Student: The target is the putative mRNA interferase YoeB from Gammaproteobacteria: MYQLKVTDKFNADLDKIEKTNKKLLRKIDNLLIDTKQNPRTGIGKPERLKYYSTREIYSRRIDREHRLVYEILEDKTIVILLTAFGHYSSNSKYIAKIV

The starting minibinder is: PSEELIERFSAFFEKNPKEVLQDLIKGDDEDDEEDVLTLAVKLFAQATGIEALKSPEVREELKAYMRKKINEKRREYRARKAAQ

Predicted starting complex, target first:
Amino acid sequence: MYQLKVTDKFNADLDKIEKTNKKLLRKIDNLLIDTKQNPRTGIGKPERLKYYSTREIYSRRIDREHRLVYEILEDKTIVILLTAFGHYSSNSKYIAKIV
Amino acid sequence: PSEELIERFSAFFEKNPKEVLQDLIKGDDEDDEEDVLTLAVKLFAQATGIEALKSPEVREELKAYMRKKINEKRREYRARKAAQ
């Protein structure tokens, strides 16, 4: 089971979602439960983002507008939660900067 | 799957994943029913350790039964709303 690590961006994204569509917080919780157990497979149609070929980054669907984006650090058994608001294409600059 | 297993899963599903069942019944959200059912069966198997739940066929049968139950509850909800 992986340990989840949050980023400041991820926490800010959760605040925005709480203000705009609070129901999605429960969906995100369910995605995180599954991600913690199996970060490469499972619910939300997990898809590896190939633009970051040296980093193992996945996206899961939250809803039509939002994606859960995270990076797997397999050596440390850690998943870093990167973003939750918007599509990964909208967040590409931020994702590129976070380690 | 046995009627006992179905009843136990149905009771478990009402509370796991938390509070999503009412959203599915109200018909507000068509997009993640399969994911919710998949996660619920996984959590049920983890919580109970029931050997039969190692079978993918048994898991799919539970999900299919719950799909039918959700559809029944949806129809009841919509009928009750229409009568108001």

Tutor: All the structures and binding changes we discuss are computed predictions, not measurements.

Student: What is the expected binding outcome of K42Y, in the binder's second helix?

Tutor: The starting design has no reliable placement on the target, so Lys42 has no known partner. Binding is likely impaired. Tyr42 cannot be placed either, and the start remains the parent, the design we build on.

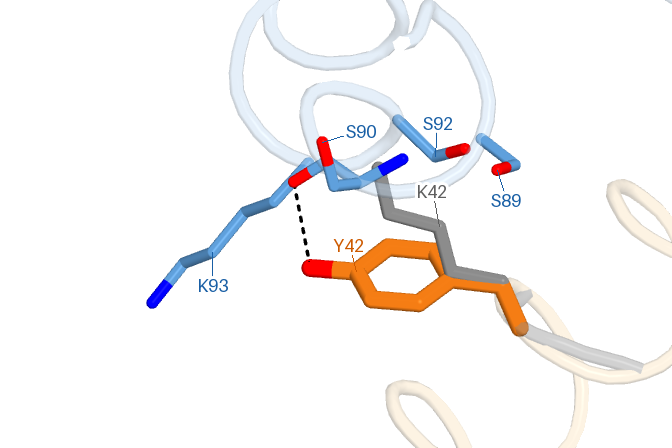
K42Y is overlaid near target Ser89, Ser90, Ser92 and Lys93, with the old side chain gray, the new one orange and target residues blue. Only one of the repeated predictions is pictured each time, with dashes for its possible hydrogen bonds; only those that persist from model to model count as bonds in the text.

Student: What do E19I in helix 1 and T38Y, L39A and K42M in helix 2 do to the strength of the complex?

Tutor: They are predicted to weaken it. Two charges go and two other side chains change size, but without a trustworthy pose, contacts cannot explain the loss.

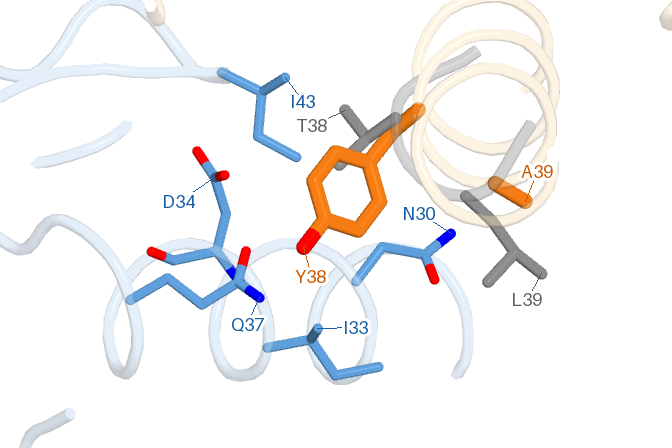
T38Y and L39A are overlaid near target Asn30, Ile33, Asp34, Gln37 and Ile43.

Student: Give me a call on D23E in helix 1, D28Y in the following loop, and D32N and Q46F in helix 2: keep, cut, or indifferent?

Tutor: Cut; predicted binding worsens. The variant sheds negative charge and gains aromatic rings, and its placement stays uncertain.

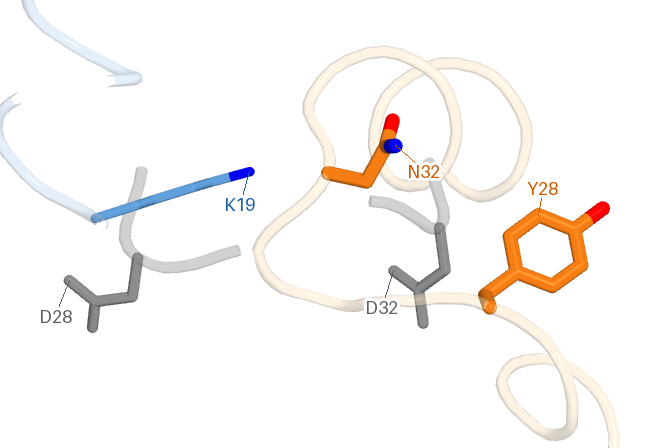
D32N and D28Y are overlaid with target Lys19 in view.

Student: With K18Q and E19R in helix 1, plus D32E and Q46F in helix 2, is the binder stronger or weaker than the parent?

Tutor: Weaker, by prediction, and still without a settled pose. Q46F has now appeared in two losing variants, but never alone, so we cannot blame it.

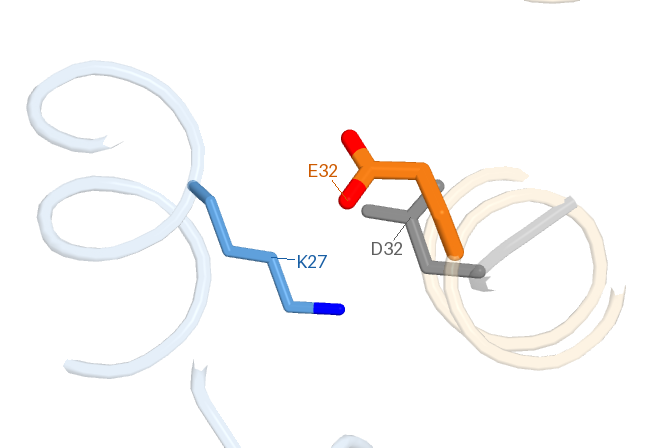
D32E is shown with target Lys27.

Student: What is expected from P17I and E19Q in helix 1, with D31M and L43F in helix 2?

Tutor: Binding is likely impaired relative to the parent. Two acidic side chains become neutral, though there is no dependable interface to show whether that is the cause.

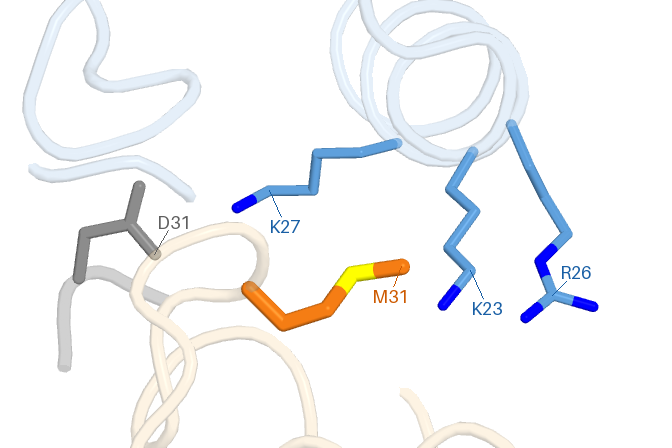
D31M is overlaid near target Lys23, Arg26 and Lys27.

Student: What does K18Q alone do to the complex?

Tutor: Nothing notable in the prediction. Removing this positive charge from helix 1 leaves the docking unresolved, and the starting design is still the parent.

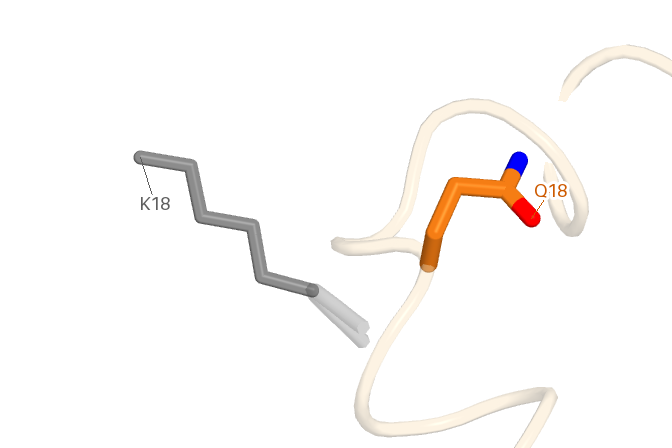
K18Q is overlaid, with no target residue close enough to draw.

Student: Keep, cut, or indifferent on G27D? Binder Gly27 sits in the loop between helices 1 and 2, with no assignable contact.

Tutor: Keep; predicted binding improves greatly, and this becomes the parent. The binder now takes a definite pose, with its Asp27 forming a salt bridge to target Lys23. The charge pair probably helps anchor the loop, and replacing a flexible glycine may also limit the shapes that loop can take.

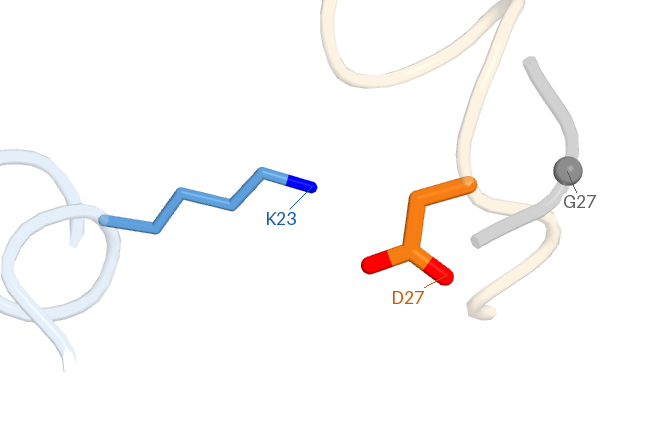
G27D is shown with target Lys23.

Student: Do D32S, L39A, K42R and Q46L, all in helix 2, make a stronger or weaker binder?

Tutor: In the parent, Asp32 pairs with target Arg26 and rests against Lys27, while Leu39 lies against target Asn30, Asp34 and Ile43. Binder Lys42 forms a salt bridge to target Asp34 and hydrogen bonds to Gln37 and Asn38; binder Gln46 also bonds to Gln37. The variant is predicted to be far weaker, and loses its defined pose. Lost polar pairing and a smaller side chain at 39 could both contribute.

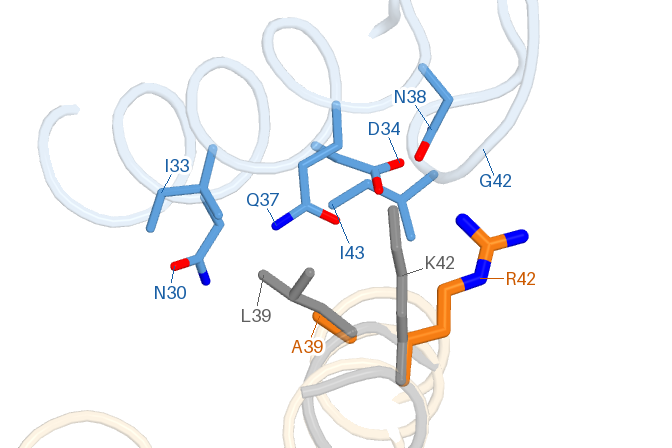
K42R and L39A are overlaid on the parent's pose near target Asn30, Ile33, Asp34, Gln37 and Ile43.

Student: What is the expected outcome of D31W? Binder Asp31, in helix 2, has a salt bridge to target Arg61.

Tutor: Binding is likely much impaired, with no reliable placement left. Tryptophan cannot supply the negative charge that complements Arg61, and its bulk may be hard to accommodate.

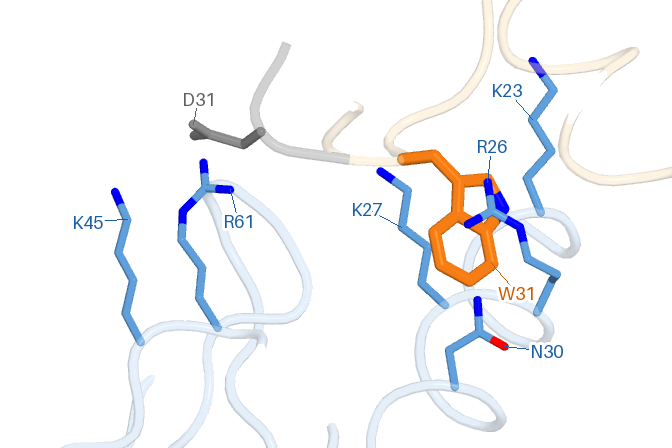
D31W is overlaid on the parent's pose amid target residues including Lys27, Lys45 and Arg61.

Student: What do P17F, V20N and K26E in helix 1, together with D31E, do to the complex?

Tutor: Binder Pro17 and Lys26 have no steady contacts, Val20 leans on target Arg26, and Asp31 pairs with target Arg61. The edits are predicted to strengthen the complex greatly, and all four enter the parent.

Glu31 keeps the salt bridge and also lies against Arg61, plausibly through its longer reach. Phe17 grazes target Asn30, Asn20 grazes target Arg26 and Asn30, and Glu26 has no steady partner. Elsewhere, binder Glu19 gains packing and a salt bridge with Arg26, binder Asp32 loses its bridge to that arginine, and binder Asp23 settles against target Lys23. The gain may come from this rearranged charge network, but no single edit can take the credit.

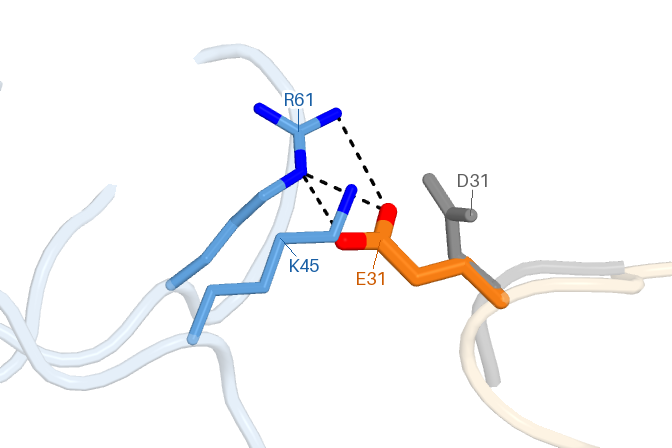
D31E is shown with target Lys45 and Arg61.

Student: Your call on E76K, in helix 3, where binder Glu76 has no steady target contact?

Tutor: Indifferent; predicted binding is flat, so the parent stays. Lys76 finds no partner either. Binder Lys42 loses its packing against target Gln37, apparently at little cost.

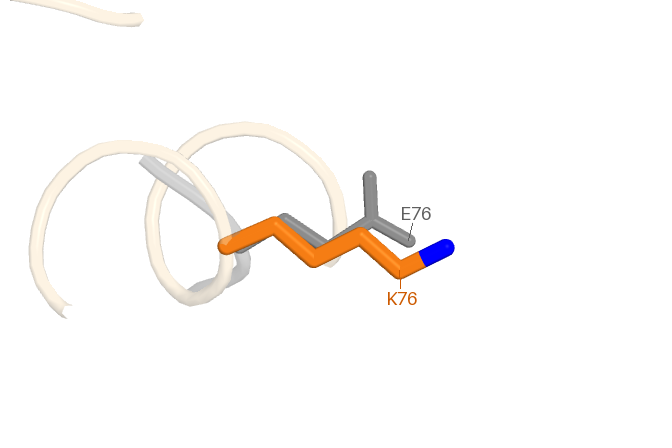
E76K is shown, with no target residue close enough to draw.

Student: Stronger or weaker with F17Y, E19K and D23N in helix 1, plus K42R?

Tutor: Binder Phe17 only brushes target Asn30, but Glu19 and Asp23 both form salt bridges to target Arg26, and Lys42 engages target Asp34, Gln37 and Asn38. The prediction is a far weaker binder with no settled pose. Reversing one charge beside Arg26 and neutralizing the other is a plausible cause, though the effect of K42R cannot be separated out.

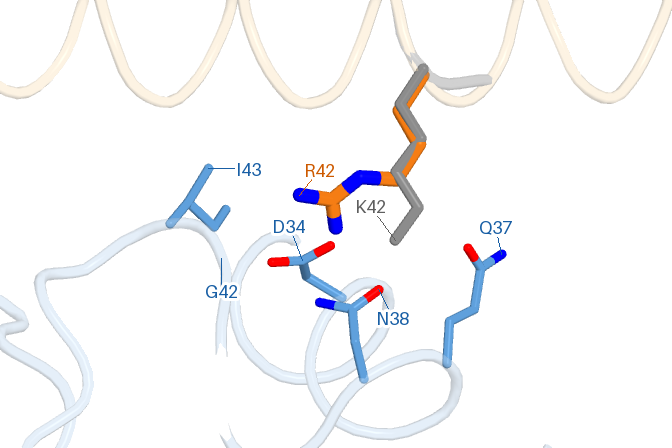
K42R is overlaid on the parent's pose near target Asp34, Gln37 and Asn38.

Student: What should I expect from F17D with the helix 2 edits D35L, V36S and L39F?

Tutor: Binder Phe17 and Val36 lightly touch target Asn30. Asp35 rests on target Ile43 and hydrogen bonds to the Gly44 backbone, while Leu39 fits against target Asn30, Ile33 and Ile43. Binding is likely much impaired, and the placement becomes uncertain. A leucine side chain cannot make that hydrogen bond, and phenylalanine may crowd the space that Leu39 fills.

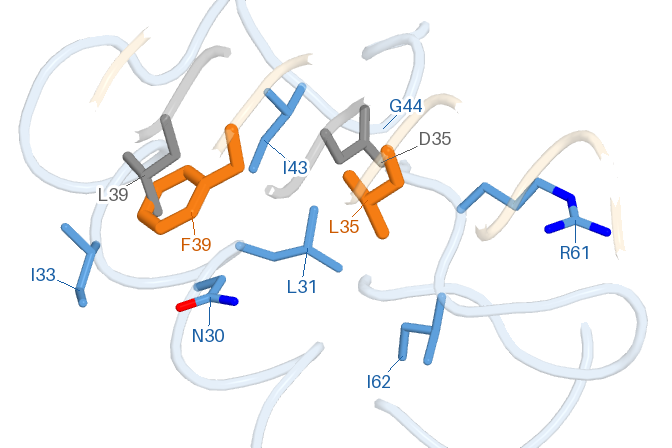
L39F and D35L are shown with target residues including Asn30, Ile33, Ile43 and Gly44.

Student: What do K15A, K18P and Q22E in helix 1, with A82K in helix 3, do to the complex? None of the old residues contacts the target steadily.

Tutor: Nothing notable is predicted, and they are not carried forward. The replacements also stay out of the interface, which probably explains the tolerance, even for a proline that could disturb a helix.

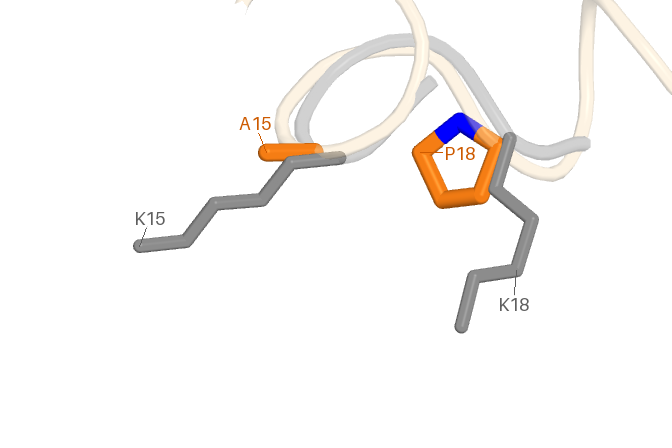
K15A and K18P are shown, with no target residue close enough to draw.

Student: Keep, cut, or indifferent on N20T? Binder Asn20, in helix 1, only skims target Arg26 and Asn30.

Tutor: Cut; predicted binding worsens sharply. Thr20 skims the same residues, so its own contacts do not explain this. Elsewhere, the salt bridge to target Lys27 passes from binder Asp29 to Asp32, Glu31 loses its packing against target Arg61, and Leu39 loses target Ile33. Threonine branches close to the backbone, and may shift how the binder sits.

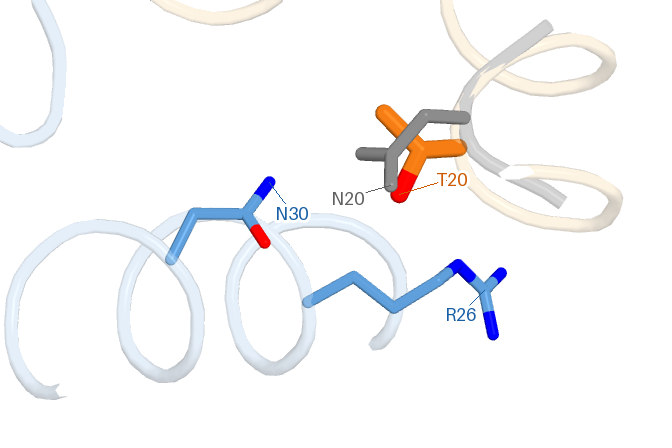
N20T is shown with target Arg26 and Asn30.

Student: Is K15R stronger or weaker than the parent? Binder Lys15, in helix 1, has no lasting target contact.

Tutor: Neither; it is predicted to bind equivalently, and the parent stays. Arginine keeps the charge and likewise finds no partner.

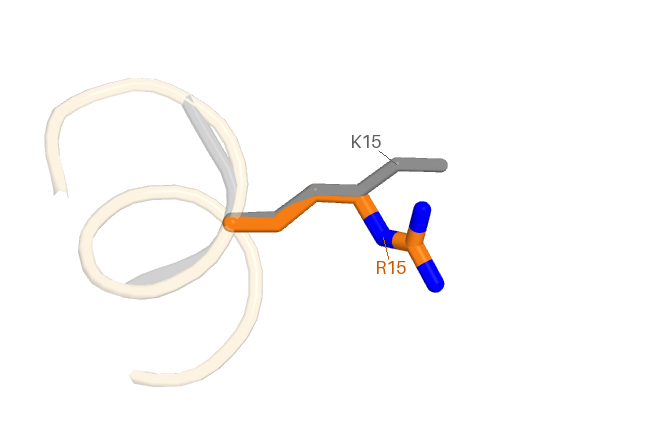
K15R is shown, with no target residue close enough to draw.

Student: What is the expected outcome of E19D, D23K, D29I and L39I?

Tutor: Binder Glu19 and Asp23 pair with target Arg26, the loop's Asp29 pairs with target Lys27, and Leu39 meets target Asn30, Ile33 and Ile43. Binding is likely much impaired, and no dependable pose remains. Shortening one acid, reversing another and removing a third probably spoils the match to the basic patch. Isoleucine's different shape at 39 may contribute too.

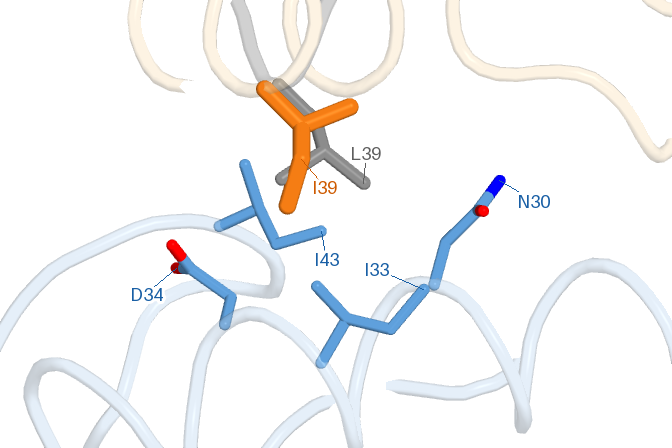
L39I is shown with target Asn30, Ile33, Asp34 and Ile43.

Student: What does S55D do to the complex? Binder Ser55 is in a loop, without a steady target contact.

Tutor: Nothing notable in the prediction, so it is not kept. Asp55 has no partner, and binder Lys42 loses its packing against target Gln37. An extra negative charge seems to offer little this far from the contacts.

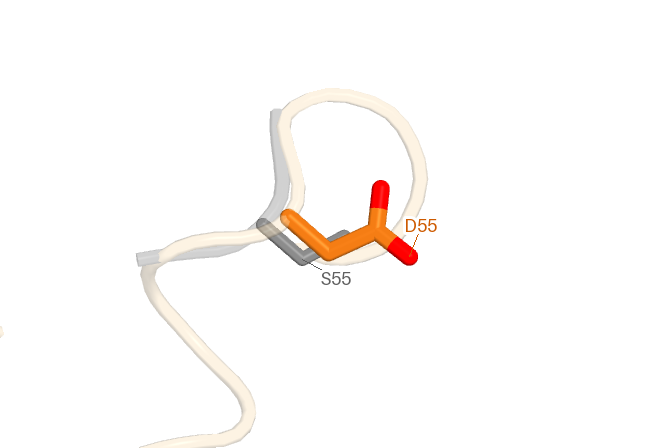
S55D is shown, with no target residue close enough to draw.

Student: Which design is best overall?

Tutor: The one carrying G27D plus P17F, V20N, K26E and D31E. It has a confidently modelled interface and is predicted to bind far better than the start: PSEELIERFSAFFEKNFKENLQDLIEDDDEEDEEDVLTLAVKLFAQATGIEALKSPEVREELKAYMRKKINEKRREYRARKAAQ

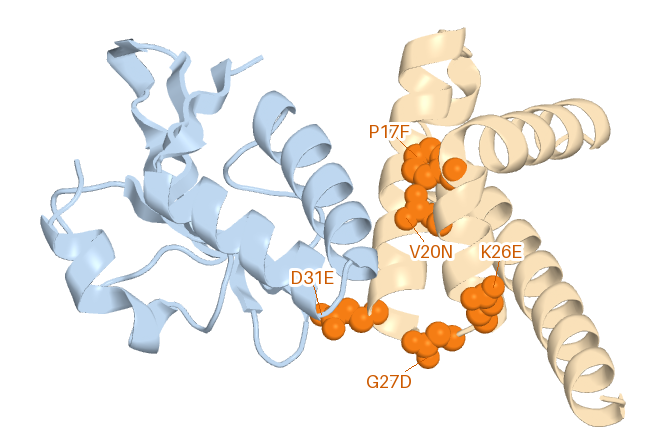
The final complex shows the target in pale blue and the binder in pale orange, with side chains that differ from the start as orange spheres.

Student: So what does this target want from a binder?

Tutor: The predictions favor acidic side chains placed to meet its basic ones: binder Glu19 and Asp23 at target Arg26, Asp27 at target Lys23, Asp29 and Asp32 at target Lys27, and Glu31 at target Arg61. Asp27 is the only gain isolated by a single edit.

Along helix 2, they favor modest hydrophobic packing flanked by polar bonds. Binder Thr38, Leu39 and Leu43 together cover target Ile33 and Ile43, and Asp35 bonds to the target's Gly44 backbone. Binder Lys42 supplies a positive charge for target Asp34 and joins Gln46 in hydrogen bonding to target Gln37.

They disfavor tryptophan at binder position 31 and threonine in place of Asn20, light as that residue's contacts are. Combinations that strip the interface acids or reshape positions 39 and 42 also fare poorly, although the individual culprits are uncertain. Edits away from the interface, as at 15, 55 and 76, leave predicted binding about the same.